# Side-chain changes in a nanobody designed against a YbjN domain protein

The target is a YbjN domain-containing protein from Avibacterium.

Target sequence: MIWRHKCEISYRSILGVKRKKEVVFMKIFNLFKTVCYRVAIATVILFGSYITSQSVYAETKTATVYTKFSDQEIINIAKEYYPKVELELLEKGLIRLTLDTGINIFIYNTREGGSLSFFSYRTEEDVTLTKINQWNQEKRFLKLYKDKDGNLFLQADLYVEAGITKEYLGTFIKTVAIFINYLFYI

Starting nanobody, numbered sequentially along the chain: QVQLQESGGGVVGPGGSLRLACAFSGRTSGLIYIAWFRQTPGEERDFVAAILWNLGRTSYGDFVEGRFTITRDNAKNTVNLQMNFLKPEDTADYYCAALDIGPGGKSYKYWGQGTQVTVSS

Here is the predicted structure of the unmutated complex.
């Protein structure tokens, strides 16, 4: 609470005792308002400085964002965030991630690293388009489709161009891999 | 087995355009990645461009600098490379390659026989 105003009150000597009590109450009341006002201002200044210091400190801890990743950077990040997987660069832009369950997930690094596609597939003879459509209505984060040759695909996509952290990419890779592994056999 | 046949090579002046085609045939086992490479005598093959056939997703070598465009034609099982603003440095044998990746993760790579592109000054 921040207040301070200096109040000087001129005295008039008429019925002095009552007048003095009113002047004393006015002085006490004005002093109290002044102290409360100055304490309030100091509190606001201290909280503002504290909030500014916390905001500046938080900004210095923000992670670096990237608008693209090389194939090798994706491999290194995937190994860091999911050490159990095996990774192999098959061709430029195409990485195979193999789970300890034997499921393969392919990462396609498109548009010079500005976006990524994650997919896994298997042959499936008995899945109808009606079941696939229902699956897509019920499940999140992945899409399911069948190609013209009867391969059943699970796919996720990630835009990188807007800027993401390495932690975001590593967590995304691990999460997508876990979802694909869980949902691979429908 | 996948078979590849390139066409569309030839001679053109600097700044000219050519369109290469790679027709593929045979049964793919799942995912097919089709790429163009180029080679000059005494040098290793350079990556030019690639397309992930199933998705139509593309990538390019750094030297392309927006001058080339890779596309697919589903009806003809053909991958095309449109080459614009050709320079003498683009003179090379151009090869189509395919990577056929089965659901079990095994992959097989196939090469075409190549088509010559000559940019004469």
């Amino acid at each position: 609470m921040i207040w301070r105003h200096k109040c000087e009150i001129s005295y008039r000597s008429i019925l002095g005792v009552k007048r003095k009590k009113e002047v004393v109450f006015m002085k006490i009341f004005n002093l109290f308002k002044t102290v409360c006002y100055r304490v309030a201002i100091a509190t606001v200044i201290l909280f503002g400085s504290y909030i500014t210091s916390q905001s500046v400190y938080a900004e210095t801890k923000t992670a670096t964002v990237y608008t693209k990743f090389s194939d090798q950077e994706i491999i290194n990040i995937a190994k860091e965030y999911y050490p159990k997987v095996e990774l192999e660069l098959l061709e430029k832009g195409l990485i195979r991630l193999t789970l300890d369950t034997g499921i393969n997930i392919f990462i396609y690094n498109t548009r010079e690293g500005g976006s990524l596609s994650f997919f896994s597939y298997r042959t499936e003879e008995d899945v109808t388009l009606t079941k696939i459509n229902q699956w897509n209505q019920e499940k999140r984060f992945l899409k399911l489709y069948k190609d013209k040759d009867g391969n059943l695909f699970l796919q996720a996509d990630l835009y990188v161009e807007a800027g993401i952290t390495k932690e975001y990419l590593g967590t995304f890779i691990k999460t997508v891999a876990i979802f694909i592994n869980y949902l691979f056999y429908i | 087995q996948v078979q590849l046949q390139e066409s569309g090579g030839g001679v053109v002046g600097p700044g000219g355009s050519l369109r290469l085609a790679c027709a593929f045939s045979g049964r793919t086992s799942g995912l097919i990645y089709i790429a163009w490479f180029r080679q000059t005598p005494g040098e290793e093959r350079d990556f030019v461009a690639a397309i992930l056939w199933n998705l139509g997703r593309t990538s390019y070598g750094d030297f392309v600098e927006g001058r080339f465009t890779i596309t697919r034609d589903n009806a003809k099982n053909t991958v095309n490379l449109q080459m614009n603003f050709l320079k003498p440095e683009d003179t090379a044998d151009y090869y189509c390659a395919a990577l056929d990746i089965g659901p079990g993760g095994k992959s097989y790579k196939y090469w075409g026989q190549g088509t010559q592109v000559t940019v004469s000054s």

Every structure and outcome here is a computed prediction, and none rests on a measurement.

## CDR3 backbone contacts and the CDR2 leucines

The first mutant puts serine in place of Gly105, in the binder's CDR3, and is predicted to bind worse than the starting design. The glycine backbone hydrogen-bonds to target Arg96, whereas serine finds no lasting partner. The binder shifts, gaining hydrogen bonds from its Thr28 to target Asp149 and Asn151 and from its Tyr33 to target Glu91. However, Tyr33 loses its hold on target Lys92 and Tyr108, and binder Phe47 leaves that lysine too. The loop may need glycine's small size or flexibility. The starting design remains the incumbent, the best so far and the basis for the next mutant.

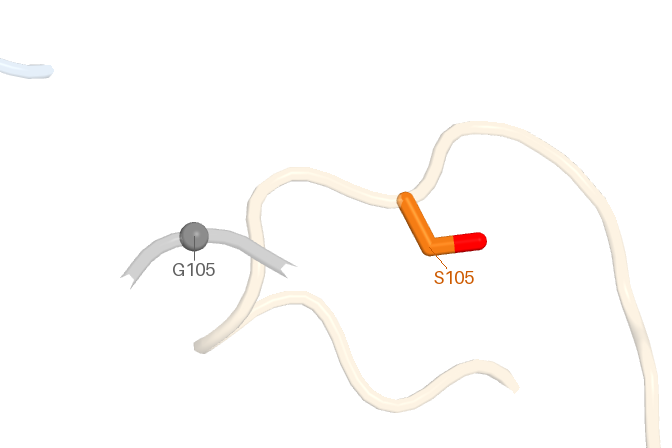
Serine in place of Gly105, with the old binder laid onto the new pose; close-ups show old side chains in gray, new ones in orange and target residues in blue, though none is near enough here. The close-ups each come from a single predicted structure, whose polar contacts are dashed; the text goes by what most predictions agree on, which may be fewer bonds.

With asparagine in place of Thr28 in CDR1, phenylalanine in place of Leu55 in CDR2 and asparagine in place of Gly102 in CDR3, predicted binding is far weaker. In the incumbent, Thr28 grazes target Asp149, Leu55 rests against target Phe119 and Gln155, and the Gly102 backbone hydrogen-bonds to target Tyr121. The larger replacements could crowd these sites, but the mutant cannot be placed reliably and no single change can be blamed.

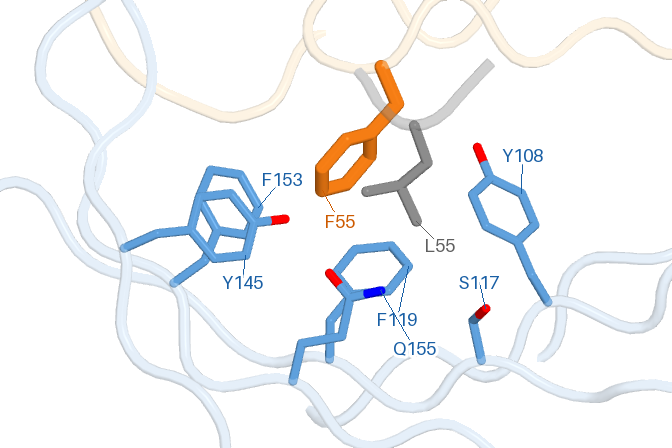
Phenylalanine in place of Leu55, with target Tyr108, Phe119, Phe153 and Gln155.

Isoleucine in place of Thr28, serine in place of Leu52 and glycine in place of Leu55 together underperform badly in silico. Leu52, also in CDR2, normally lies against target Tyr108 and Phe119, sharing the latter with Leu55. Shortening both leucines removes nonpolar surface suited to covering aromatic rings. That may be why no convincing complex emerges, although the CDR1 change could contribute.

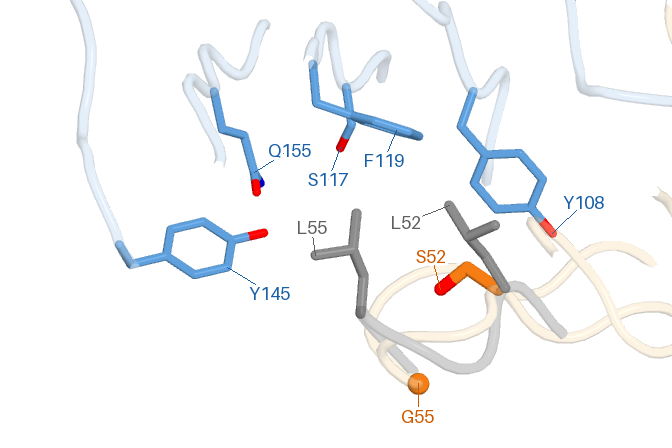
Glycine in place of Leu55 and serine in place of Leu52, laid onto the incumbent's pose beside target Tyr108, Phe119 and Gln155.

## CDR1 and the target's aromatic surface

Aspartate in place of Ser29, a lone change in CDR1, is expected to hurt greatly. The serine has no stable target contact and the mutant's position is uncertain, so lost contacts do not explain the result. One possibility is repulsion between the new carboxylate and nearby target Asp149.

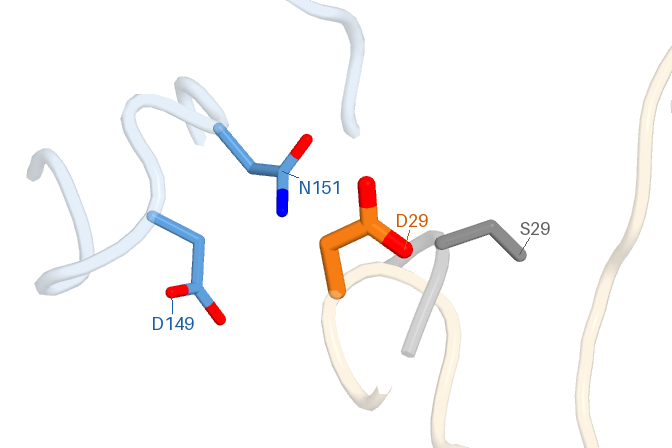
Aspartate in place of Ser29, overlaid on the incumbent's pose near target Asp149 and Asn151.

A mutant with histidine in place of Arg27, tryptophan in place of Leu52 and glutamine in place of Leu55 is predicted to bind much worse. Arg27, in CDR1, has no steady partner to lose, while both leucines cover target Phe119. Tryptophan may be too bulky for that surface and glutamine too polar. With the changes combined and no trustworthy pose, both ideas remain guesses.

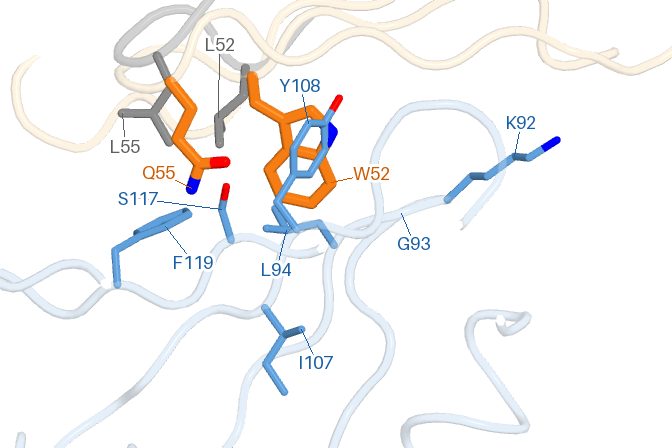
Glutamine in place of Leu55 and tryptophan in place of Leu52, set on the incumbent's pose with target Leu94, Tyr108 and Phe119.

Predicted binding is also far weaker with leucine in place of Tyr33, in CDR1. The tyrosine nestles against target Glu91, Leu94 and Tyr108 and hydrogen-bonds to the backbone of target Lys92. Leucine is hydrophobic but lacks the reach, flat ring and hydroxyl. The mutant settles into no clear binding mode, suggesting that nonpolar character alone is insufficient here.

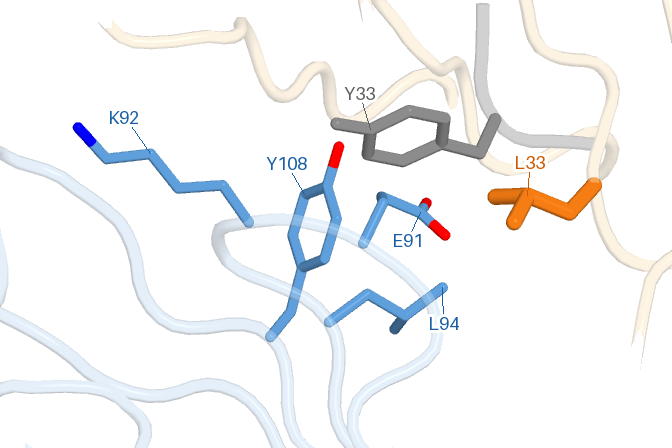
Leucine in place of Tyr33, among target Glu91, Lys92, Leu94 and Tyr108.

Phenylalanine in place of Ile101, in CDR3, underperforms the incumbent in silico. Like isoleucine, it sits against target Phe106 and makes a backbone hydrogen bond to target Tyr121, and it additionally reaches target Leu90 and Leu94. Elsewhere, binder Leu55 parts from target Gln155 and binder Pro103 from target Tyr121. Accommodating the ring seems to disturb other packing, so a residue can gain contacts while the design loses ground.

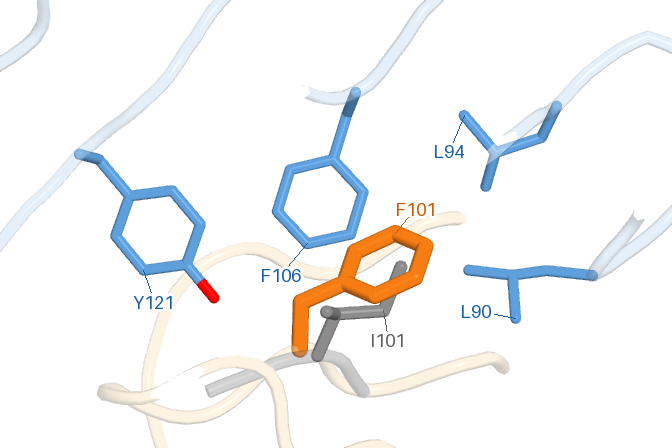
Phenylalanine in place of Ile101, with target Leu90, Leu94, Phe106 and Tyr121.

Combining glycine in place of Ser29 with two CDR2 changes, arginine in place of Asn54 and alanine in place of Thr58, is expected to hurt severely. Ser29 has no regular partner, Asn54 only brushes target Asp147 and Phe153, and Thr58 skims target Tyr108 and Thr110. Such light contacts do not explain why the mutant lacks a dependable pose. Altered loop shape or arginine's bulk might be responsible.

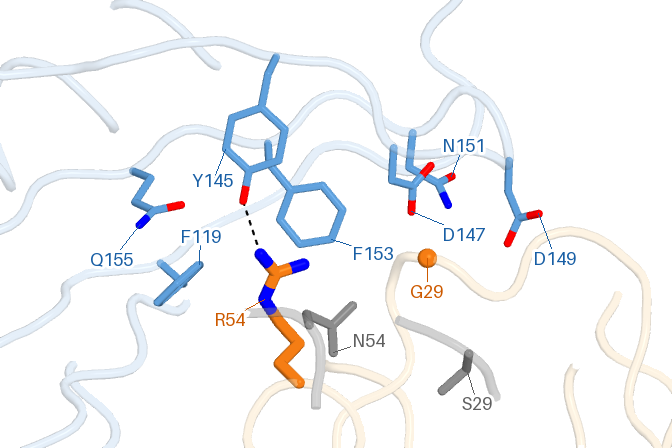
Arginine in place of Asn54 and glycine in place of Ser29, near target Asp147, Asp149, Asn151 and Phe153.

With glutamate in place of Tyr33, the nanobody is predicted to bind far worse. The ring that meets target Leu94 and Tyr108 is gone, and no reliable complex forms in the prediction. Although target Lys92 offers a positive charge nearby, target Glu91 could repel the new carboxylate. Together with the leucine mutant, this points to a need for tyrosine's shape, its hydroxyl or both.

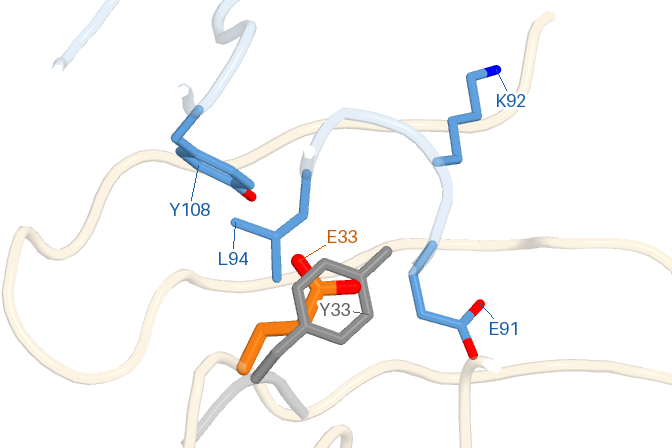
Glutamate in place of Tyr33, superimposed on the incumbent's pose with target Glu91, Lys92, Leu94 and Tyr108.

## The glycine-rich stretch of CDR3

The next mutant carries serine in place of Leu52, glycine in place of Leu55 and serine in place of Gly105, and it underperforms by a wide margin in silico. It removes the leucines covering target Phe119 and alters the residue that bonds to target Arg96, leaving the binder without a well-defined position. Each change has appeared in an earlier unfavorable mutant, and this grouping shows no sign that they compensate for one another.

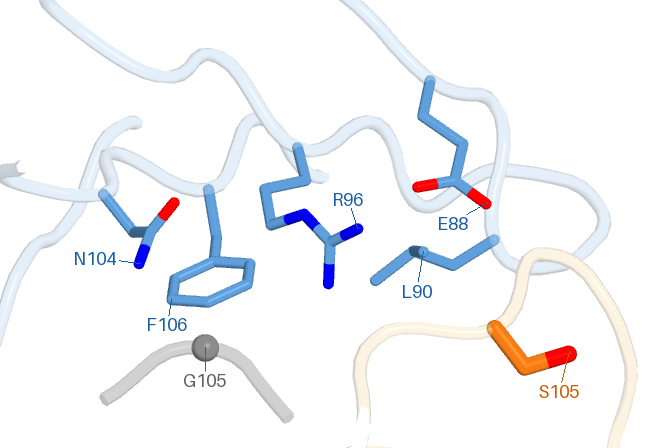
Serine in place of Gly105, laid onto the incumbent's pose near target Leu90, Arg96, Asn104 and Phe106.

Tyrosine in place of Gly102, tyrosine in place of Gly104 and valine in place of Gly105 make predicted binding much weaker. These glycines use their backbones to hydrogen-bond to target Tyr121, Asn104 and Arg96, respectively. Glycine permits tight turns and close approaches that other residues resist, so bulky replacements plausibly distort the loop. The modelled complex is too uncertain to confirm this.

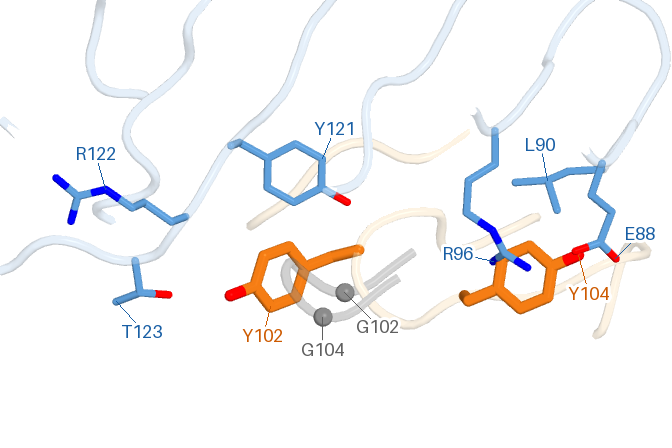
Tyrosines in place of Gly102 and Gly104, overlaid on the incumbent's pose with target Arg96, Tyr121 and Arg122.

In the same loop, tryptophan in place of Pro103 is expected to hurt considerably. Proline leans on the ring of target Tyr121 and restricts the backbone between two flexible glycines. Tryptophan offers more surface but yields no credible pose, perhaps because it frees the turn or cannot fit the space.

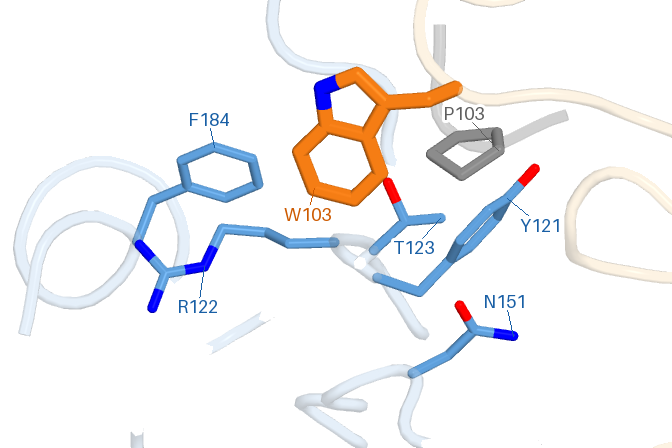
Tryptophan in place of Pro103, beside target Tyr121, Arg122 and Thr123.

## The loop flanks and the interface rim

Alanine in place of Ser29 in CDR1, proline in place of Ala50 in CDR2 and valine in place of Lys109 in CDR3 together far outperform the incumbent in silico. Where serine had no lasting contact, Ala29 makes a backbone hydrogen bond to target Asn151. Pro50 lightly touches target Tyr108, as alanine did, and also target Lys92. Val109 gives up lysine's salt bridge to target Glu91 and finds no other partner.

The binder also shifts. Its Thr28 gains a hydrogen bond to target Asp149, its Leu55 trades target Gln155 for target Tyr108, and its Arg57 loses contact with that tyrosine. Proline may stiffen the base of CDR2, or alanine may help seat CDR1, but no mutant separates the effects. All three changes carry forward in the new incumbent.

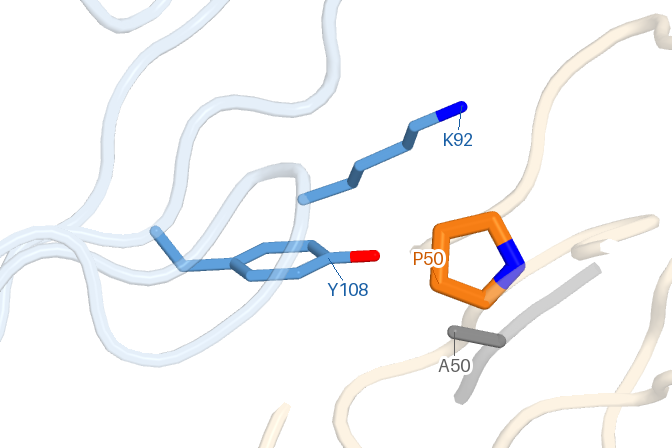
Proline in place of Ala50, with target Lys92 and Tyr108.

On this background, lysine in place of Arg27, serine in place of Gly30 and proline in place of Gly102 give far weaker predicted binding. The original residues make only glancing contacts: Arg27 with target Asp149, Gly30 with target Tyr121, Asp147, Asn151 and Phe153, and Gly102 with target Tyr121. These say little about why the mutant cannot be positioned with confidence. Replacing the glycines may restrict shapes that CDR1 and CDR3 need.

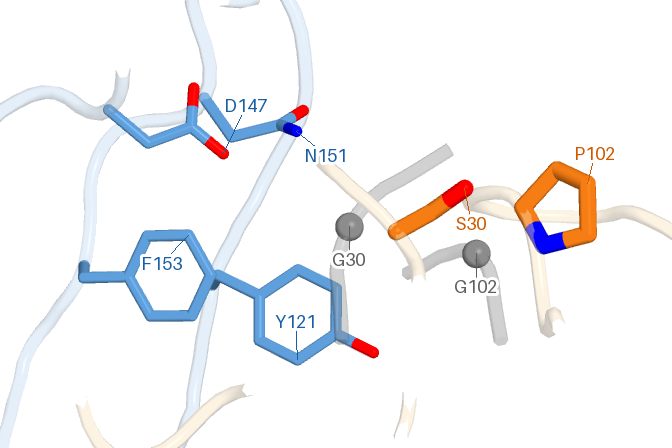
Serine in place of Gly30 and proline in place of Gly102, set on the incumbent's pose by target Tyr121, Asp147, Asn151 and Phe153.

A mutant with threonine in place of Ser59, at the end of CDR2, is predicted to bind better. Serine has no consistent partner, whereas threonine presses against target Lys92 and Gly93. It also hydrogen-bonds to the backbone of target Asn109, while its own backbone bonds to target Tyr108. Threonine keeps the hydroxyl and adds a methyl group, which may fill a small gap and help orient the side chain.

As the pose adjusts, the backbones of binder Gly26 and Thr28 gain hydrogen bonds to target Lys148 and Asp149, respectively. Binder Leu31 reaches target Phe153, while binder Leu55 leaves target Tyr108. The benefit may therefore be spread across the interface. Thr59 is kept, and this mutant becomes the incumbent.

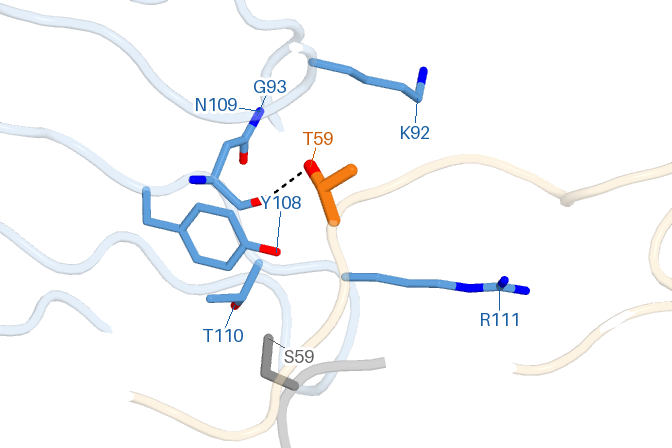
Threonine in place of Ser59, with the old binder laid onto the new pose beside target Lys92, Gly93, Tyr108 and Asn109.

Valine in place of Arg27, isoleucine in place of Gly102 and isoleucine in place of Pro103 are together expected to hurt sharply. Arg27 now lies against target Asp149 and hydrogen-bonds to its backbone. Gly102 grazes target Phe106 and Tyr121, while Pro103 rests on target Tyr121 and Arg122 and bonds through its backbone to target Asn104. Valine's side chain cannot hydrogen-bond, and branched isoleucines may strain the turn. Either could account for the absence of a convincing pose.

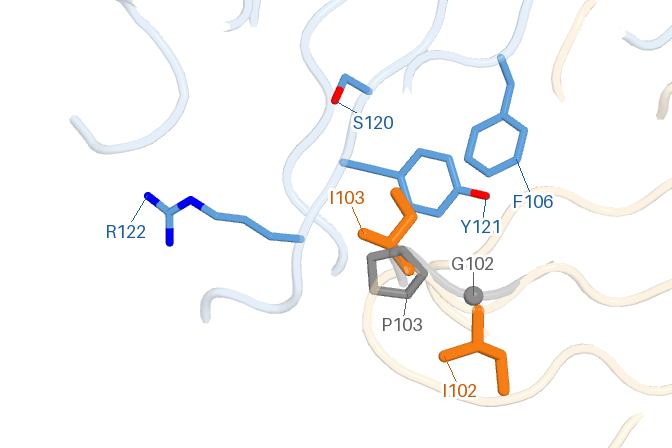
Isoleucines in place of Gly102 and Pro103, superimposed on the incumbent's pose with target Phe106, Tyr121 and Arg122.

Aspartate in place of Thr28 underperforms heavily in silico. The threonine hydrogen-bonds to target Asp149, and its backbone bonds to target Asp149 and Asn151. The mutant has no dependable placement, plausibly because a hydroxyl that can donate to the target's carboxylate becomes a charge that repels it. This echoes the result for aspartate at binder position 29.

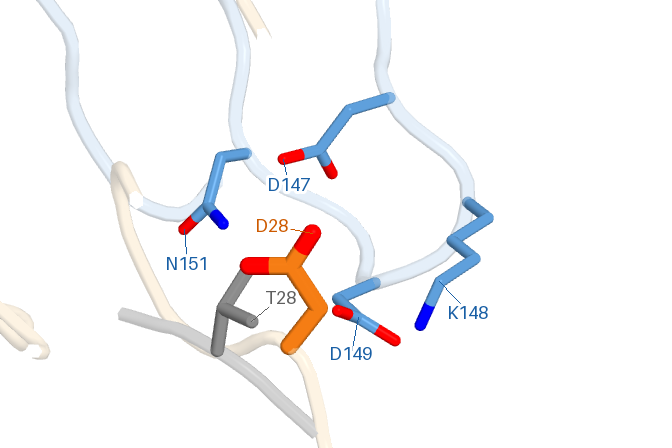
Aspartate in place of Thr28, laid onto the incumbent's pose near target Asp147, Lys148, Asp149 and Asn151.

## The interface as a whole

The best design overall has alanine in place of Ser29, proline in place of Ala50, threonine in place of Ser59 and valine in place of Lys109. It is predicted to bind far better than the starting nanobody, and its interface is modelled with confidence.

Final sequence: QVQLQESGGGVVGPGGSLRLACAFSGRTAGLIYIAWFRQTPGEERDFVAPILWNLGRTTYGDFVEGRFTITRDNAKNTVNLQMNFLKPEDTADYYCAALDIGPGGKSYVYWGQGTQVTVSS

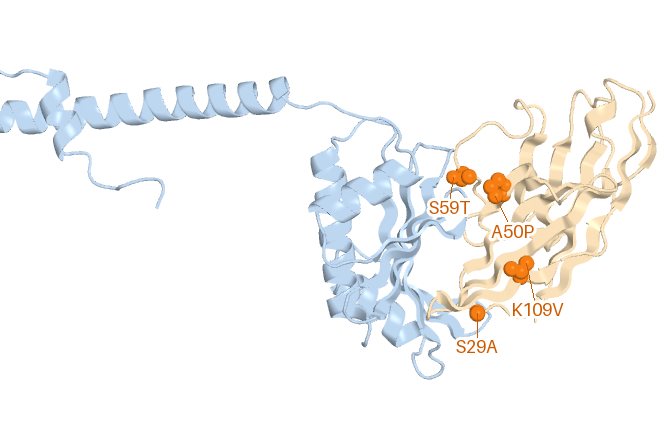
The whole final complex, with the target pale blue, the binder pale orange and side chains that differ from the start as orange spheres.

The predictions favor a binder that covers the target's aromatic residues with medium-sized aliphatic side chains. Binder Leu31, Leu52 and Leu55 converge on target Phe119, and binder Ile101 meets target Phe106. Beside them, tyrosine is preferred at binder position 33, where it combines ring packing with a hydrogen bond. In CDR3, the favored arrangement keeps Gly102, Pro103, Gly104 and Gly105, a compact stretch that offers its backbone to target Asn104 and Arg96.

Around this core, the predictions favor threonine at binder position 28, facing target Asp149, and at position 59, against target Lys92 and Gly93. The final model also pairs binder Arg57 with target Glu112 and binder Asp62 with target Arg111, though no mutant tests these salt bridges. Binder Ala29, Pro50 and Val109 are supported only as a set.

The changes to avoid, by these predictions, are aspartate at binder position 28 or 29, leucine or glutamate at 33, a large aromatic ring at 101 or 103, and serine at 105. Replacing the CDR2 leucines or the other glycines of the CDR3 turn also looks unfavorable, although that evidence comes only from combined changes.